The target was a 4a-hydroxytetrahydrobiopterin dehydratase from Bacillales, or possibly one domain of it: MNTLEQQLQKLDGWERHQEQISKTFGFDAYLTGILFVERLAAFAEAVQHHPQITIDHTNVTIVWTTVDEGKLTDKDIHGAHAADNLYQANGQ

The starting binder was a 116-residue nanobody (VHH): QLQLVESGGGLVQAGGSLRLSCTASGSAVFMGWFRQGPGKEREFVAYILVRNGITYYADSVKGRFTISRDNAKNTLYLQMNSLKSEDTAVYYCAALTVRGPEPFVWGKGTRVTVSS

The site was a helical surface spanning target residues L35 to V47 and D74 to N90. Numbering here is sequential along each chain and follows no antibody scheme. Binding was never measured, and every structure and outcome below came from a structure prediction model.

At the start, binder residues F30, F34, Y47 and F104 covered a nonpolar patch formed by the target's A42, F43, A46 and V47. The binder's CDR3 loop hydrogen-bonded to target R39 through the backbone of T97, V98 and G100, while its V29, L49, R51, I54 and Y56 lay along the target helix from H78 to Q88. Each mutant was made from the best design so far, the parent, and compared with it.

V98L lengthened a binder side chain that rested against target A89 and N90. By the model, the mutant was about as likely to bind as the parent. Leucine kept both contacts and the backbone bond to target R39, so the extra carbon apparently added little.

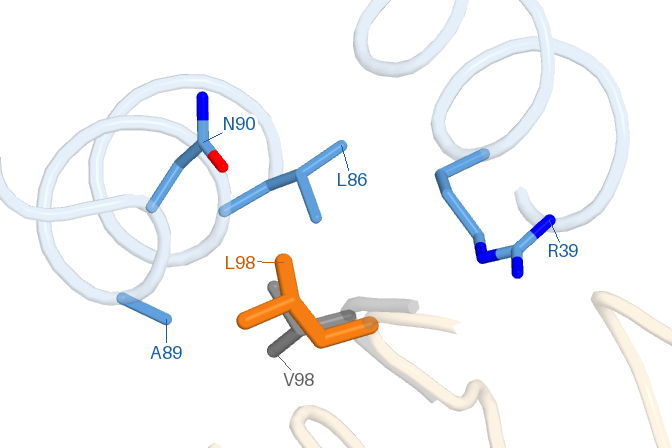
V98L is shown with the old side chain in gray, the new one in orange, and target R39, L86, A89 and N90 in blue. In every panel, a dashed line is a polar contact in that particular model; a bond that most other predictions lack is treated as absent in the text.

I54L+P103E changed an isoleucine lying against target H81 and a proline lying against target R39 and A42. The model rated the pair far less likely to bind. L54 touched target H78 as well as H81, but E103 only grazed target A42, and binder V98 lost target A89. A charged, flexible residue may have been a poor substitute for the compact ring, though neither mutation was tested alone.

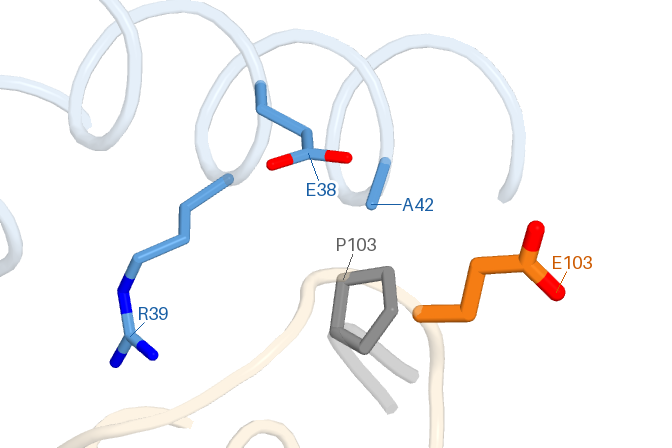
P103E is shown with target E38, R39 and A42.

V98L+R99L paired the leucine beside target A89 and N90 with replacement of an arginine that only brushed target L35, R39, A89 and N90. The predicted chance of binding hardly moved. L98 kept valine's contacts and L99 skimmed target R39, suggesting that the arginine side chain had contributed little.

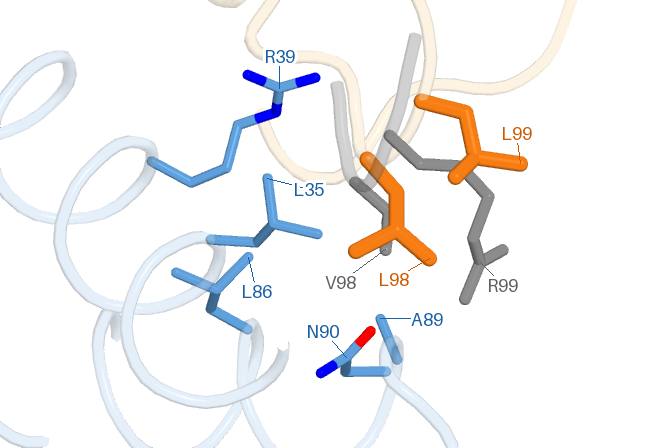
V98L+R99L is shown with target L35, R39, L86, A89 and N90.

N52L put a hydrocarbon in place of an amide that lightly touched target H81 and N85. This mutant came out less likely to bind in the model. Leucine settled against target N85, while binder V29 exchanged its packing with target N85 and L86 for a backbone bond to N85. A nonpolar group may have suited that polar neighbor poorly and disturbed the packing nearby.

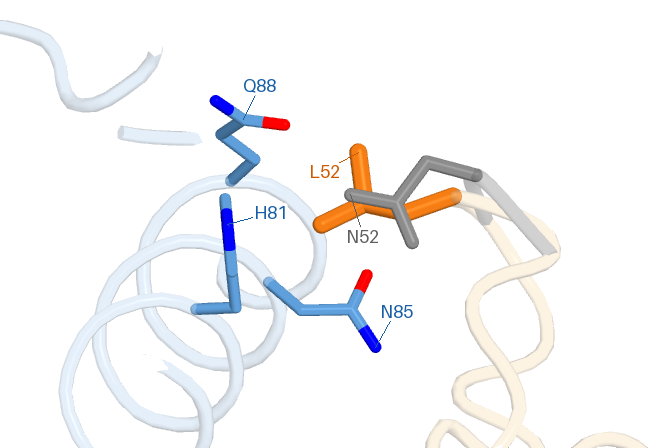
N52L is shown with target H81, N85 and Q88.

T55V swapped a hydroxyl for a methyl on a residue in marginal contact with target H78. The model found binding neither more nor less likely. Valine stayed just as peripheral, which probably explains the indifference.

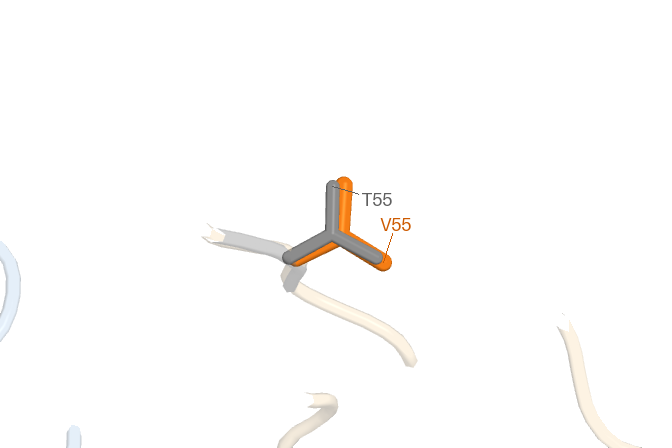
T55V is shown with no target residue near enough to draw.

E102Y+P103Q replaced a glutamate that grazed target R39 and the proline resting on target R39 and A42. Binding became far less likely, according to the model. Y102 reached target L35 and E38, but Q103 kept only a faint touch on A42. Binder T97 also lost its backbone bond to target R39, and binder V98 lost target A89. The loop seems to have been unseated, and either mutation could have contributed.

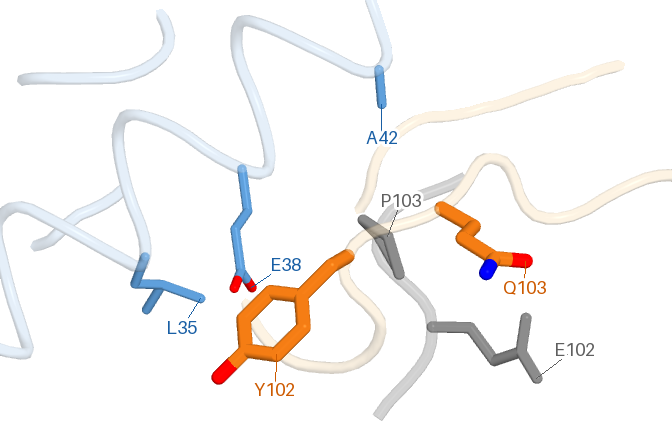
E102Y+P103Q is shown with target L35, E38 and A42, with the old binder overlaid on the new pose.

V98Y introduced an aromatic ring where valine met target A89 and N90. The modelled likelihood of binding stayed about level. Tyrosine kept those contacts, spread onto target L35, R39 and L86, and hydrogen-bonded to N90. Further contacts formed elsewhere, although binder L96 came away from target R39. The contacts do not explain why this fuller interface brought no gain.

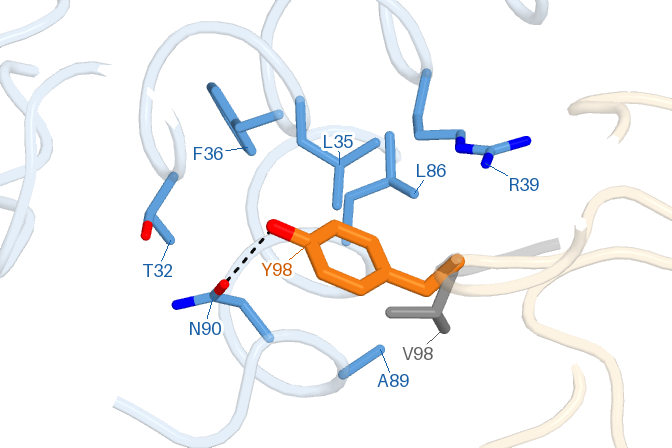
V98Y is shown with target T32, L35, F36, R39, L86, A89 and N90.

P103A removed the ring that sat against target R39 and A42. The mutant was predicted to be roughly as likely to bind as the parent. Alanine still leaned on target R39, and binder F104 gained target F43. Proline itself thus appeared dispensable, and a small side chain that stayed against R39 may have been enough.

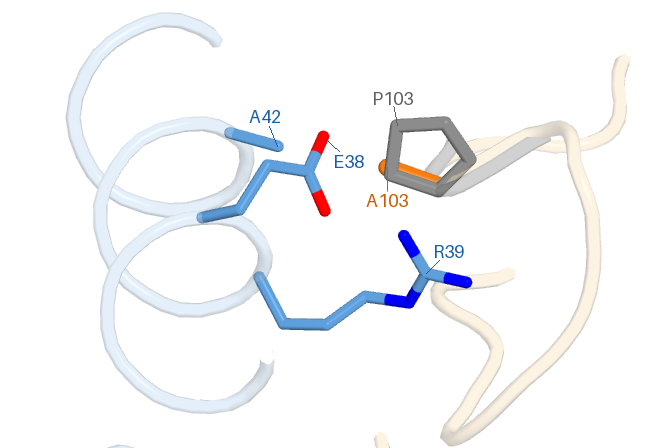
P103A is shown with target E38, R39 and A42.

L96Y enlarged a leucine that lay against target R39. The model judged this mutant far less likely to bind. It could not place the binder with confidence, so there were no reliable new contacts to read. One possibility is that the rigid ring had too little room at the base of the loop.

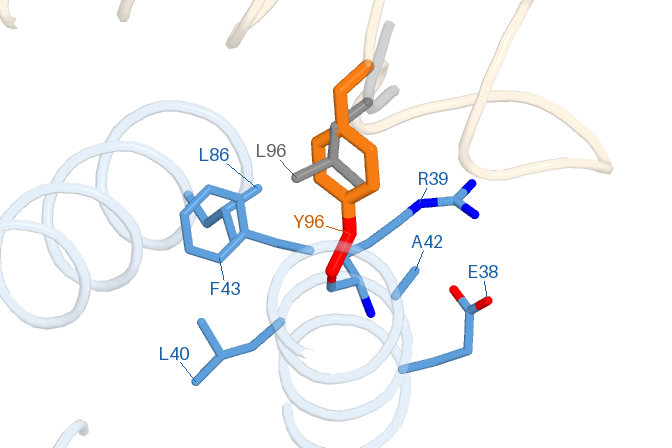
L96Y is shown with target E38, R39, L40, A42, F43 and L86.

Y56E+V98I changed the tyrosine on target H78 and the valine on target A89 and N90. Together they left the predicted chance of binding essentially unchanged. E56 stayed against target H78 and added a hydrogen bond to it, while I98 kept target A89 but lost N90 and the backbone bond to R39. Gains and losses may have offset each other.

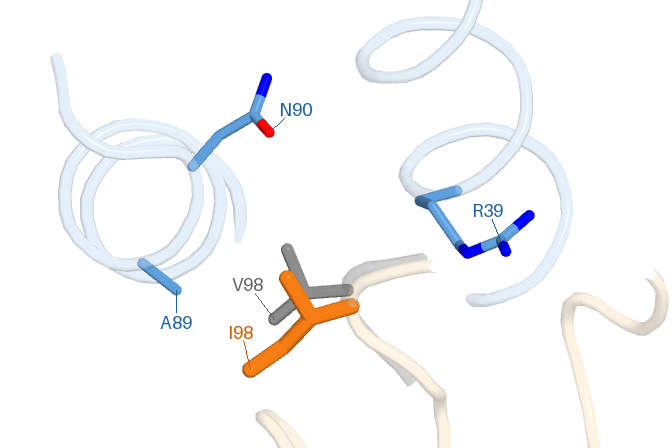
V98I is shown with target R39, A89 and N90.

R51K+T97N altered an arginine hydrogen-bonded to target Q88 and a threonine whose backbone bonded to target R39. By the model, binding was about as likely as before. Lysine kept the bond to Q88 and touched target N85, and asparagine preserved the backbone bond. Both replacements could apparently do the old residues' jobs.

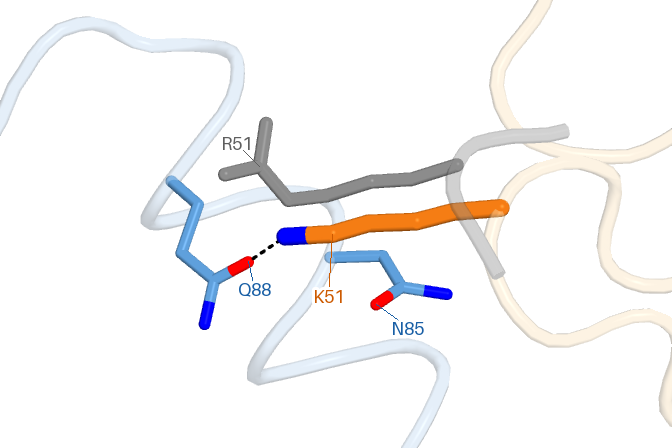
R51K is shown with target N85 and Q88.

R99T shortened the arginine that skimmed target L35, R39, A89 and N90. It made no appreciable difference to the computed likelihood of binding, so the starting design remained the parent. T99 made a backbone bond to target R39, but as with leucine here, the identity of the side chain seemed to matter little.

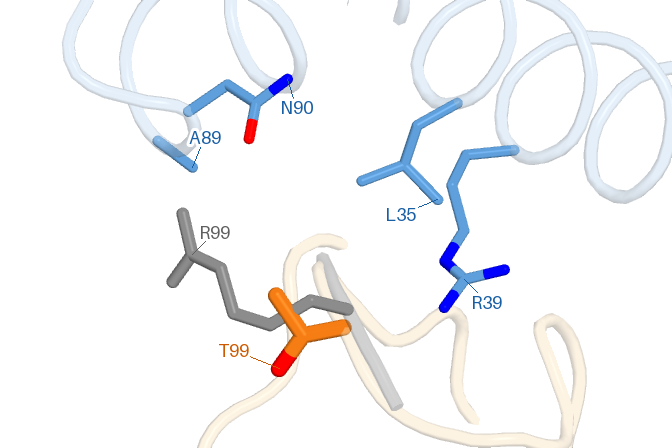
R99T is shown with target L35, R39, A89 and N90.

F30M put a flexible, nonpolar chain in place of a ring that touched target F43 and V47. The model found this mutant more likely to bind, and it became the parent. Methionine kept the F43 contact, while binder F44 reached target V47 and binder F104 reached target F43. The slimmer side chain may have let the neighboring rings close in on the patch.

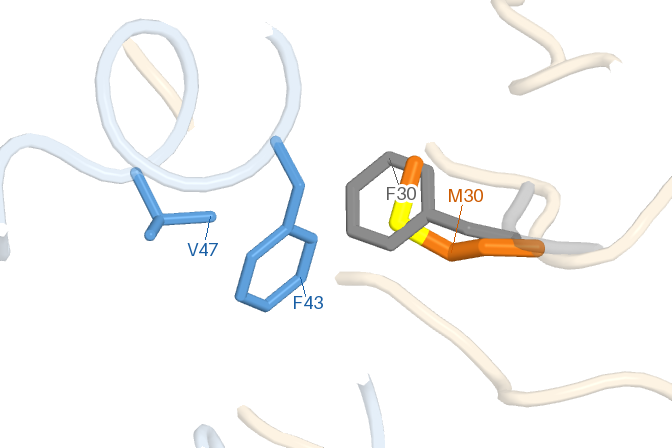
F30M is shown with target F43 and V47.

L49W, made on the F30M parent, enlarged a leucine that contacted target H81, A82 and N85. The predicted likelihood of binding rose, and the mutation was carried forward. Tryptophan touched target F43, A82, N85 and L86, bridging the two helical stretches. Binder L96 gained target L86, and binder V29 shifted from target N85 and L86 to A89. The broad indole probably filled nonpolar space that leucine could not reach.

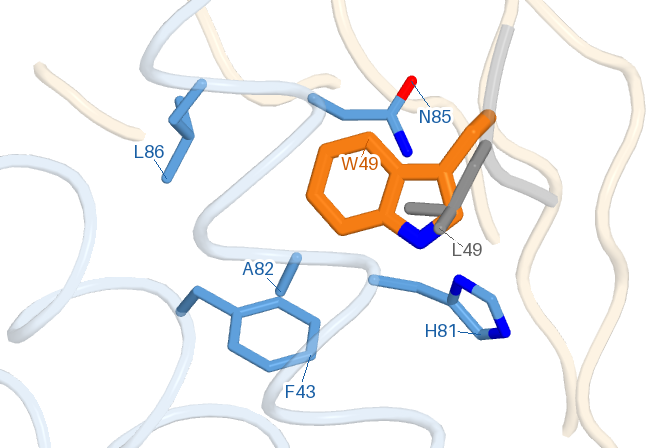
L49W is shown with target F43, H81, A82, N85 and L86.

I54T placed a smaller, polar residue where isoleucine rested on target H81. Compared with the F30M+L49W parent, the mutant was less likely to bind by the model, and it was dropped. Threonine made no stable target contact. Binder W49 lost target L86, and binder Y56 gave up its hydrogen bond and packing with target D74 while gaining H81. The nonpolar bulk of isoleucine may have helped hold these neighbors in place.

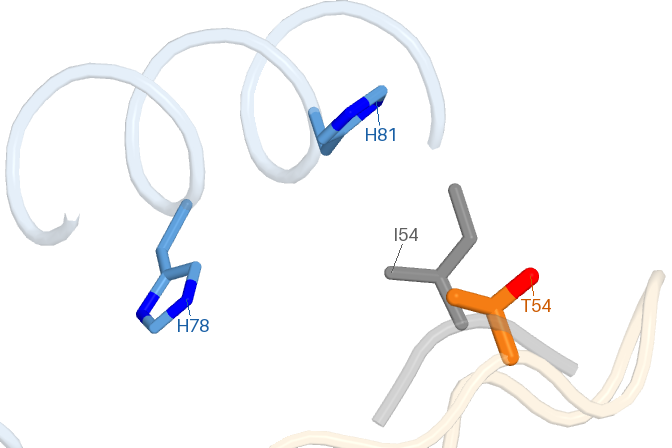
I54T is shown with target H78 and H81.

A28G+N52D changed an alanine with no stable target contact and an asparagine that just reached target N85. The pair made binding more likely in the model, and both mutations joined the parent. G28 also lacked a stable contact, but D52 hydrogen-bonded to target N85, and binder T97 gained a hydrogen bond to target R39. A carboxylate accepting a bond from the N85 amide is a plausible reason, and fits the poorer result with leucine here. However, glycine could have helped by changing the shape of its loop, and the two effects were not separated.

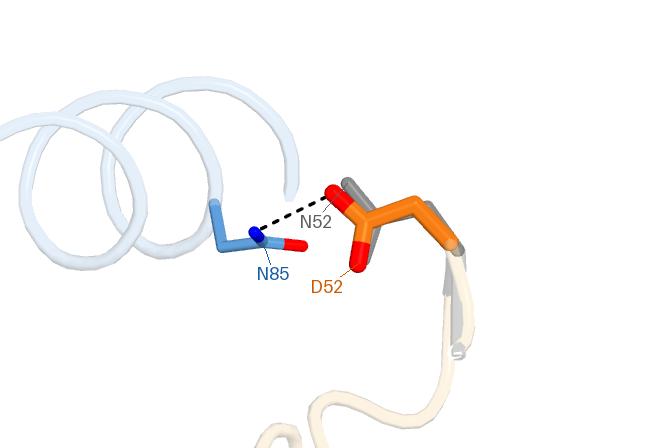
N52D is shown with target N85.

W49Y+V98E replaced the tryptophan spanning target F43, A82, N85 and L86, along with the valine that touched target A89 and bonded through its backbone to R39. The modelled chance of binding fell sharply, and the parent was retained. Y49 bonded to the backbone of target H78 and lay against H81, A82 and N85, but no longer reached F43 or L86. E98 kept target A89 without the backbone bond to R39. Hydrogen bonds from binder D52 to target N85 and binder Y56 to target D74 also disappeared. Losing the nonpolar bridge may have been costly, but the new charge at binder position 98 could also have been responsible.

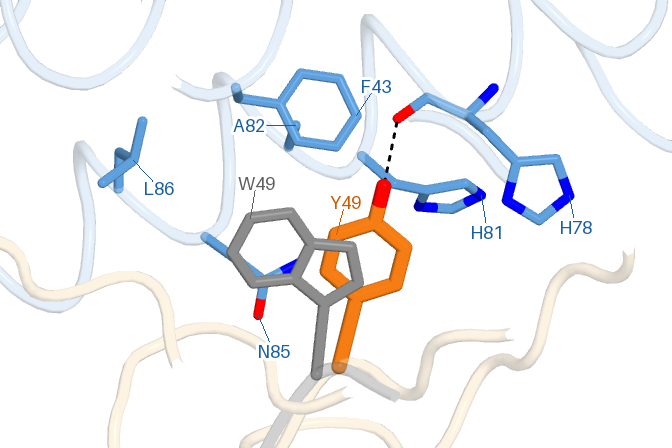
W49Y is shown with target F43, H78, H81, A82, N85 and L86.

The best design overall was A28G+F30M+L49W+N52D. The model rated it far more likely to bind than the starting nanobody and was confident in its interface.

Its sequence was: QLQLVESGGGLVQAGGSLRLSCTASGSGVMMGWFRQGPGKEREFVAYIWVRDGITYYADSVKGRFTISRDNAKNTLYLQMNSLKSEDTAVYYCAALTVRGPEPFVWGKGTRVTVSS

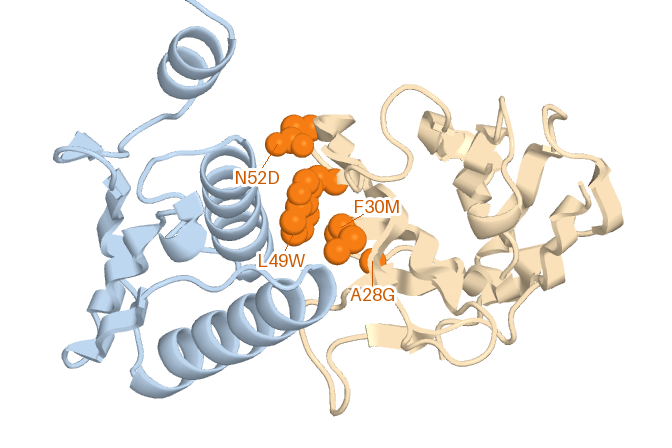
The final complex is shown with the target in pale blue, the binder in pale orange, and the side chains that differ from the start as orange spheres.

For this target, the predictions favored a nonpolar core centered on its F43. On the binder, that meant flexible methionine at 30, tryptophan at 49 reaching across to target L86, and aromatic residues at 34, 44, 47 and 104 covering the patch from target A42 to V47. Around that core, they favored a nonpolar side chain at binder position 54 against target H81. The best design also gave polar target residues polar partners, with binder R51 and D52 bonding to target N85, and binder Y56 and K62 meeting target D74 through a hydrogen bond and a salt bridge, respectively. The benefit of D52 was seen only together with G28.

The predictions also favored a CDR3 loop that held target R39 through the backbone of binder residues 97 to 100, with leucine kept at 96 and a compact proline or alanine at 103. Binder positions 98 and 99 accepted several uncharged replacements without gain. The single mutations to avoid, by the model, were tyrosine at 96, leucine at 52 and threonine at 54. Longer polar residues at 103, tyrosine at 49 and glutamate at 98 were also suspect, although each was tried only alongside another mutation.